The target was the thioredoxin domain of thiol:disulfide interchange protein DsbD 2 from Pseudomonas aeruginosa.

Target sequence: LQVYAAANRGATPTASAHEAFLTVSQPAELDRQLAAAKAEGQWVLLDYYADWCVSCRIMEKQVFAKPDVLAALQGVRLLRLDVTADNAASRELLHRYQVPGPPSLIWIGPEGEERRARRLTGEVDAGGFLAHWQATRE

Starting nanobody, numbered sequentially along the chain: QWQLVESGGGLVQAGGSLRLSCTASGFTISDYIGGWYRQTAGNEREWVAFIYRSGSTIYADSVKGRFTISRDNAKNTVYLQMNSLKPEDTAVYYCAAIDRERGIRLHWGQGTPVTVSS

Here is the predicted structure of the unmutated complex.
Amino acid sequence: LQVYAAANRGATPTASAHEAFLTVSQPAELDRQLAAAKAEGQWVLLDYYADWCVSCRIMEKQVFAKPDVLAALQGVRLLRLDVTADNAASRELLHRYQVPGPPSLIWIGPEGEERRARRLTGEVDAGGFLAHWQATRE
Amino acid sequence: QWQLVESGGGLVQAGGSLRLSCTASGFTISDYIGGWYRQTAGNEREWVAFIYRSGSTIYADSVKGRFTISRDNAKNTVYLQMNSLKPEDTAVYYCAAIDRERGIRLHWGQGTPVTVSS
Repeated sequence: LQVYAAANRGATPTASAHEAFLTVSQPAELDRQLAAAKAEGQWVLLDYYADWCVSCRIMEKQVFAKPDVLAALQGVRLLRLDVTADNAASRELLHRYQVPGPPSLIWIGPEGEERRARRLTGEVDAGGFLAHWQATRE
Repeated sequence: QWQLVESGGGLVQAGGSLRLSCTASGFTISDYIGGWYRQTAGNEREWVAFIYRSGSTIYADSVKGRFTISRDNAKNTVYLQMNSLKPEDTAVYYCAAIDRERGIRLHWGQGTPVTVSS
């Protein structure tokens, strides 16, 4: 079954951090989102994600579904870079920040520049993520 | 124009029940993560229960098995059924909606006080 057909079968809803991230699969859309965030002086969290990425799904449940985490991220633009498909758009998204693949969390500061030292590529729990964010925004 | 209005708070004896309502206007509540927070005097707001756009729910450990969150899309309303109430549940209860379109933003109602007497 194709993804479209599965979505139309009325499957039981599943709690997902997808609800907190705006999904981006095209480089032009990423450009637009980053420009908007910079114009508003917002931090951006980029989440390199693929459907086949088990760690991505774990982080969704353990971190990004937690109300305490979402409250701490108030004001932050959350963008999911969906690289599930192996196509030119996905490769360009990965190349943009020289990311080998999901899972990767990338911080972009309010001035529009990546905080390269603050990438997170391993699994953390909600408390670990909150401490990481607190340290990053200094 | 976005507005969340809580109702249903009041005074209740320990062991009793209340149902809180949160009606949205100016937007469709089911398009957002909806939820309830509560606040006791001198403390930060703490989350109680959330319902996601998918319909999935999450509860704080302190209320699991006693509280149930639900949503009625036709009435644009989120409910919190609170059973087996304890004095520790005394707080002002706030409805919240989480917007993600221009970054994470929490939209709040004005709150409805709940007092649970022993």

All structures and binding outcomes described here were computed, not measured.

## Trial 1: I104N

The I104N change in CDR3 was predicted to hurt binding severely. The binder's I104 had rested against target L73, Q74 and L78, and its backbone had hydrogen-bonded to that of target G75 and V76. With asparagine, no reliable binding arrangement emerged, probably because a polar amide suited this leucine-rich patch poorly. The starting design remained the running best.

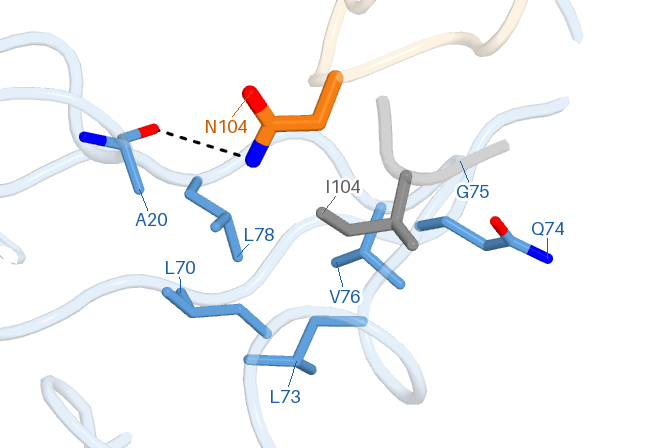
I104N, with the old side chain in gray, the new one in orange, and target residues including L73, Q74 and L78 in blue. Dashes in these pictures mark polar contacts in a single prediction; the text counts only contacts that most of the models share.

## Trial 2: S54H

With S54H applied in CDR2, binding was expected to persist about unchanged. Serine had hydrogen-bonded to target E19 through its backbone and side chain. Histidine traded the backbone bond for packing against E19, while framework W47 lost its hydrogen bond to target D68. These shifts may have balanced out, and the edit was not kept.

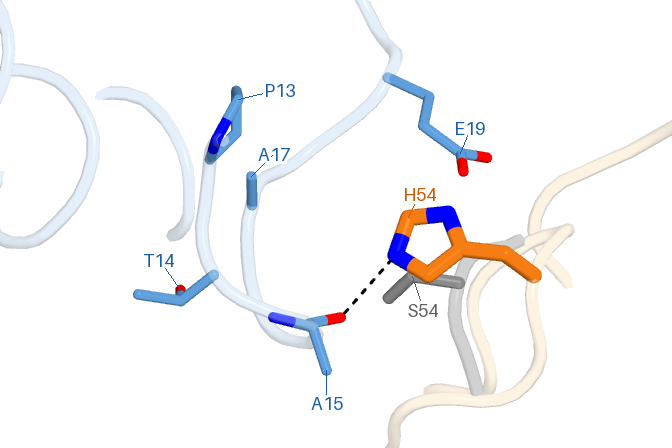
S54H beside target P13, A15 and E19.

## Trial 3: I104F

The I104F substitution greatly reduced predicted affinity and was discarded. Where isoleucine had fitted against target L73, Q74 and L78, the phenylalanine variant could not be placed with confidence. Both residues are hydrophobic, so shape probably mattered here too.

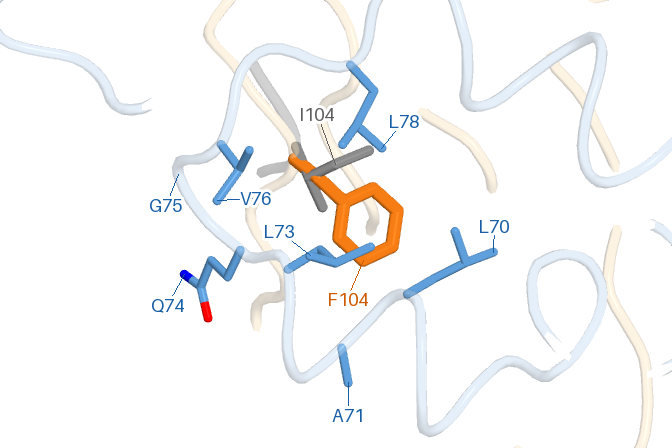
I104F near target L70, L73, Q74 and L78.

## Trial 4: R53T+R100K

The model suggested that R53T+R100K left affinity about where it was. In CDR2, T53 preserved arginine's contacts with target E19 and added a side-chain hydrogen bond. In CDR3, K100 still bonded to the backbone of target E19 and F21, though no longer H18, and lay against A20 and L22. One long, positive side chain seemed able to replace another, although the edits could have offset each other. Neither was kept.

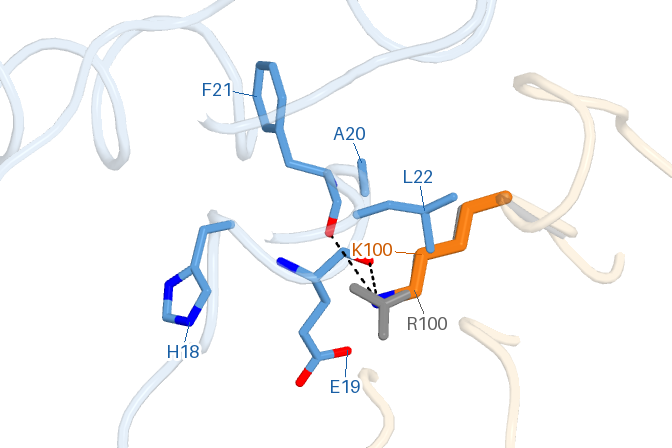
R100K with target H18 through L22.

## Trial 5: G34T

The G34T change in CDR1 was predicted to help binding and entered the running best. Neither glycine nor threonine touched the target consistently. Elsewhere, binder W47 lost its bond to target D68, and binder R100 its packing against target F21. The contacts did not explain the gain, though replacing a flexible glycine may have steadied the binder.

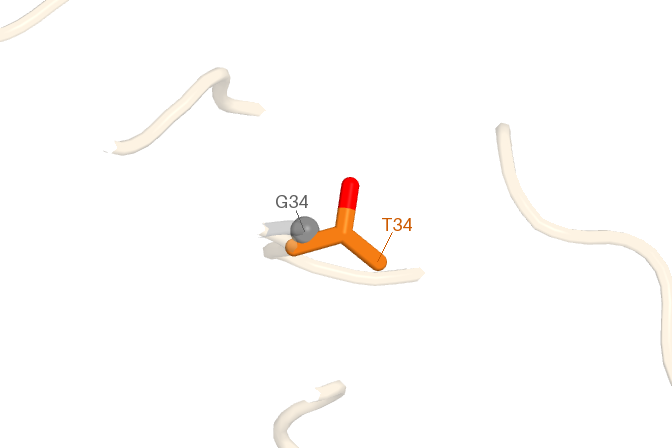
G34T, with no target residue close enough to draw.

## Trial 6: R100Y+R102H

With R100Y+R102H applied in CDR3, binding was expected to weaken sharply, and both edits were dropped. Y100 still touched target A20 but lost arginine's contact with L22 and its bonds to the E19 and F21 backbone. The binder's H102 retained the backbone bond to target Q42. Removing flexible, positive side chains near target E19 and E40 may have been costly, but neither edit was tested alone.

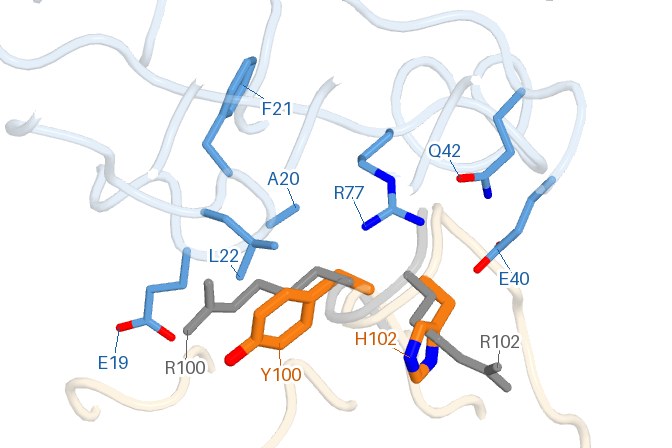
R100Y+R102H with target E19, A20, E40 and Q42.

## Trial 7: Y52L

The Y52L substitution in CDR2 greatly reduced modelled affinity and was rejected. Tyrosine had lain against target E19 and A65 and hydrogen-bonded to the A65 backbone. Leucine gave no dependable complex, plausibly because it offered neither a flat ring nor a side-chain hydrogen-bond donor.

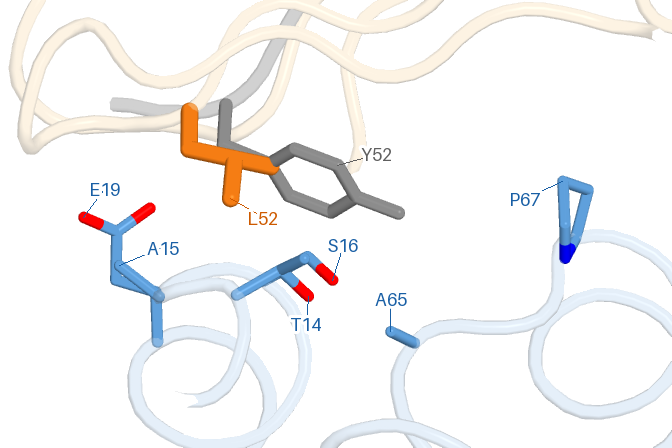
Y52L near target E19, A65 and P67.

## Trial 8: Y52E

The model suggested that Y52E left affinity far lower than before, so tyrosine stayed. Again, the binder had no trustworthy placement. Glutamate could not donate tyrosine's hydrogen bond to target A65, and its negative charge may have been repelled by target E19.

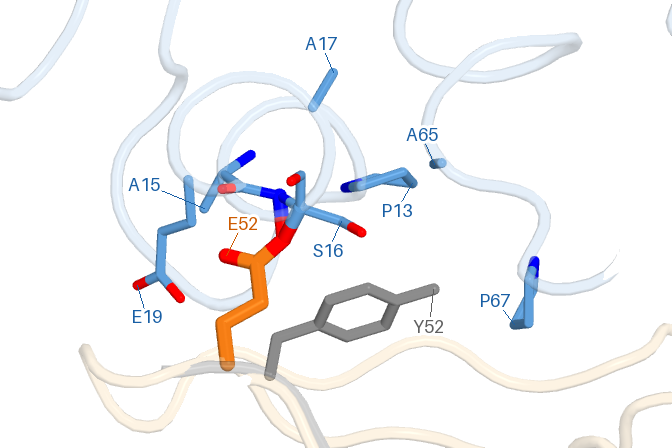
Y52E near target A15, E19 and A65.

## Trial 9: L106F

The L106F change in CDR3 was predicted to help binding and joined G34T in the running best. Leucine had touched target A71 and made a backbone hydrogen bond to Q74. Phenylalanine gave up that bond but spread across target L70, A71 and Q74, while binder R53 gained a salt bridge to target E19. The broader ring probably covered this largely nonpolar helix end more fully.

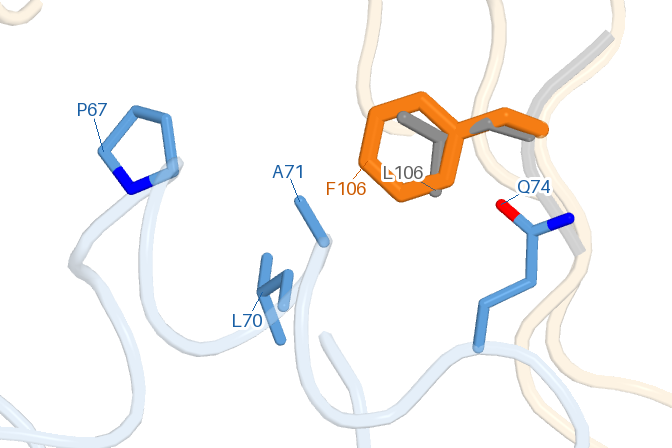
L106F with target L70, A71 and Q74.

## Trial 10: Y52H

With Y52H applied, binding was expected to stay about the same. Histidine kept the packing and backbone hydrogen bond at target A65 and also touched E19, while binder I58 picked up target K66. Set beside leucine and glutamate, this suggested that a ring bearing a donor suited the position. The running best retained tyrosine.

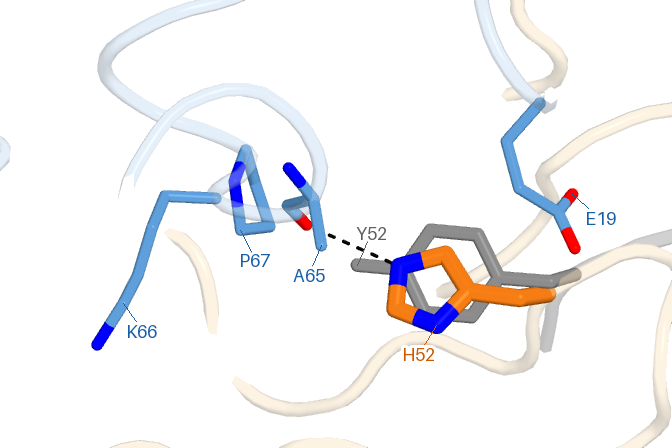
Y52H with target E19, A65, K66 and P67.

## Trial 11: I29V+S56D

The I29V+S56D substitutions enhanced predicted affinity, and both were carried forward. Position 29 in CDR1 made no lasting target contact before or after. In CDR2, S56 had made none either, and D56 only grazed target K61. Charge attraction there may have helped, but neither edit could be credited alone. Binder R53 also lost its salt bridge, and binder R100 its hold on target F21 and L22, so the contacts explained the gain poorly.

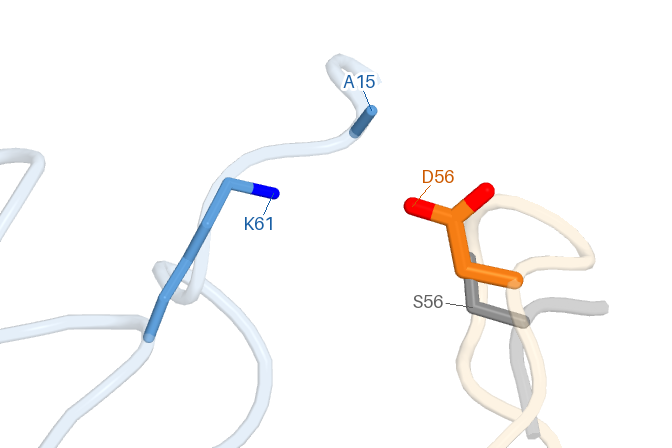
S56D with target A15 and K61.

## Trial 12: I104N

The model suggested that I104N, now made on the updated running best, left affinity far lower. Asparagine bonded to the backbone of target L70 and L73, but lost the backbone pairing with G75 and V76 and kept packing only against L78. Binder R102 also let go of target E40 and Q42. New contacts here and elsewhere apparently could not replace the way CDR3 had sat along the target strand, and isoleucine stayed.

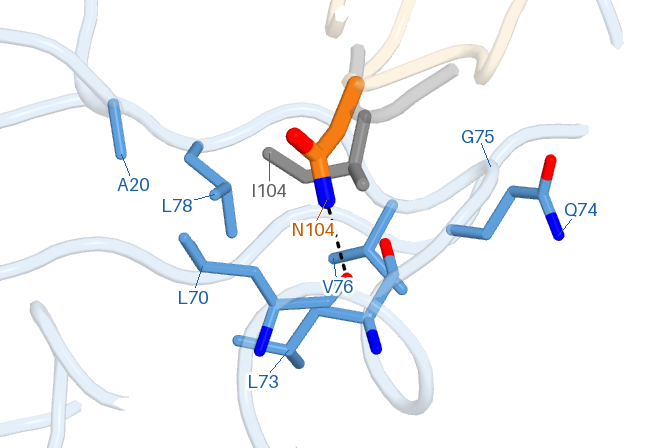
I104N with target L70, L73, G75, V76 and L78.

## Trial 13: I98A+I104F

The I98A+I104F change in CDR3 was predicted to hurt binding badly and was not kept. Alanine lost isoleucine's contact with target L70. F104 preserved the backbone pairing but touched target L70 in place of L73, and binder F106 came away from target A71. A disruptive ring would fit the earlier result for I104F alone, though the shorter side chain at 98 may have contributed.

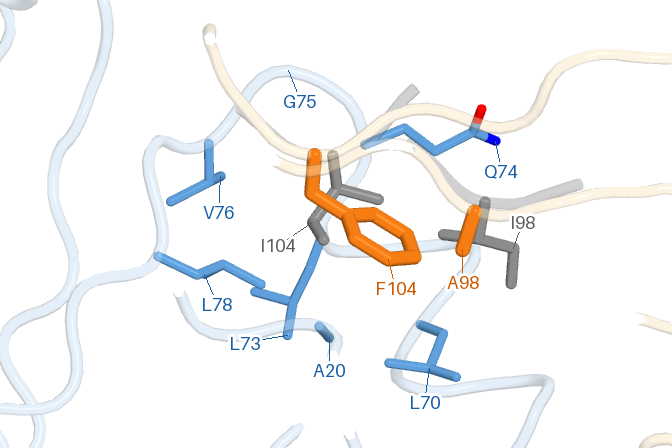
I98A+I104F with target A20, L70, L73 and L78.

## Trial 14: Y52F+D56A

With Y52F+D56A applied in CDR2, binding was expected to weaken, so the running best stood. F52 still lay against target E19 and A65 but lacked the hydroxyl that had bonded to the A65 backbone. A56 met target P13 and T14 instead of brushing K61. The lost hydrogen bond, the lost charge or both could have been responsible.

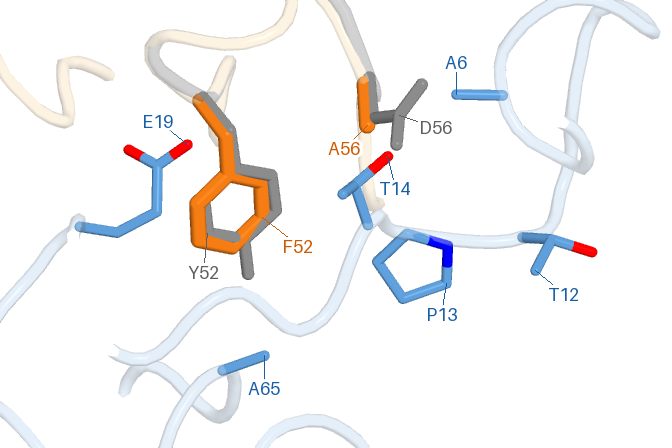
Y52F+D56A, with the old binder laid onto the new pose, near target P13, T14, E19 and A65.

## Trial 15: G103Y

The G103Y substitution in CDR3 greatly reduced computed affinity and was set aside. Glycine had only skimmed target Q42, V76 and R77. Tyrosine pressed against target Q42 and G75, while binder R102 lost its backbone bond to Q42. The loop probably needed glycine's small size or backbone freedom.

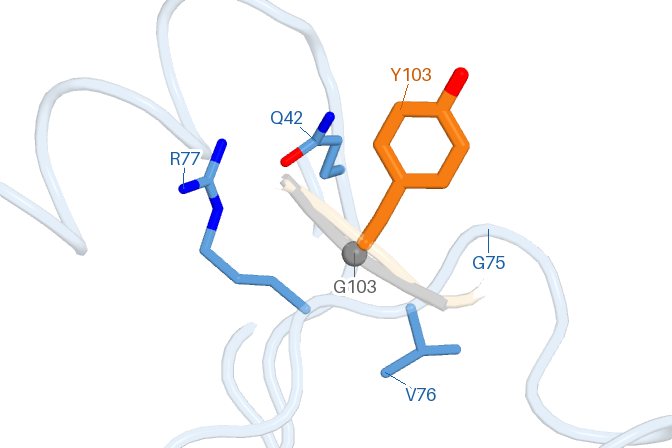
G103Y with target Q42, G75, V76 and R77.

## The overall best design

The best design carried I29V+G34T+S56D+L106F. It was predicted to bind far better than the start, with a confidently modelled interface.

Final sequence: QWQLVESGGGLVQAGGSLRLSCTASGFTVSDYITGWYRQTAGNEREWVAFIYRSGDTIYADSVKGRFTISRDNAKNTVYLQMNSLKPEDTAVYYCAAIDRERGIRFHWGQGTPVTVSS

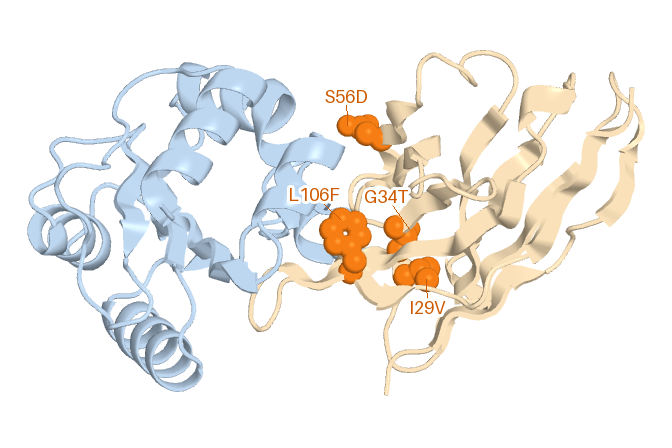
The final complex, with the target in pale blue, the binder in pale orange and the side chains of I29V+G34T+S56D+L106F as orange spheres.

## What the predictions favored

In CDR3, the predictions favored isoleucine at 104, nestled against target L73 and L78 with its backbone paired to G75 and V76. Nearby, they preferred glycine at 103 and phenylalanine at 106, the latter covering target L70, A71 and Q74. Binder I98 and long, positive side chains at 100 and 102 also seemed worth keeping, though that evidence came from paired edits.

In CDR2, they favored tyrosine or histidine at 52, a ring able to donate a hydrogen bond to target A65. Binder positions 53 and 54 tolerated other polar residues that still engaged target E19. Threonine at 34 and the V29 and D56 pair improved predicted binding with little direct contact.

The changes to avoid were asparagine or phenylalanine at 104, bulk at 103, leucine or glutamate at 52, and replacing the arginines at 100 and 102 together with rings.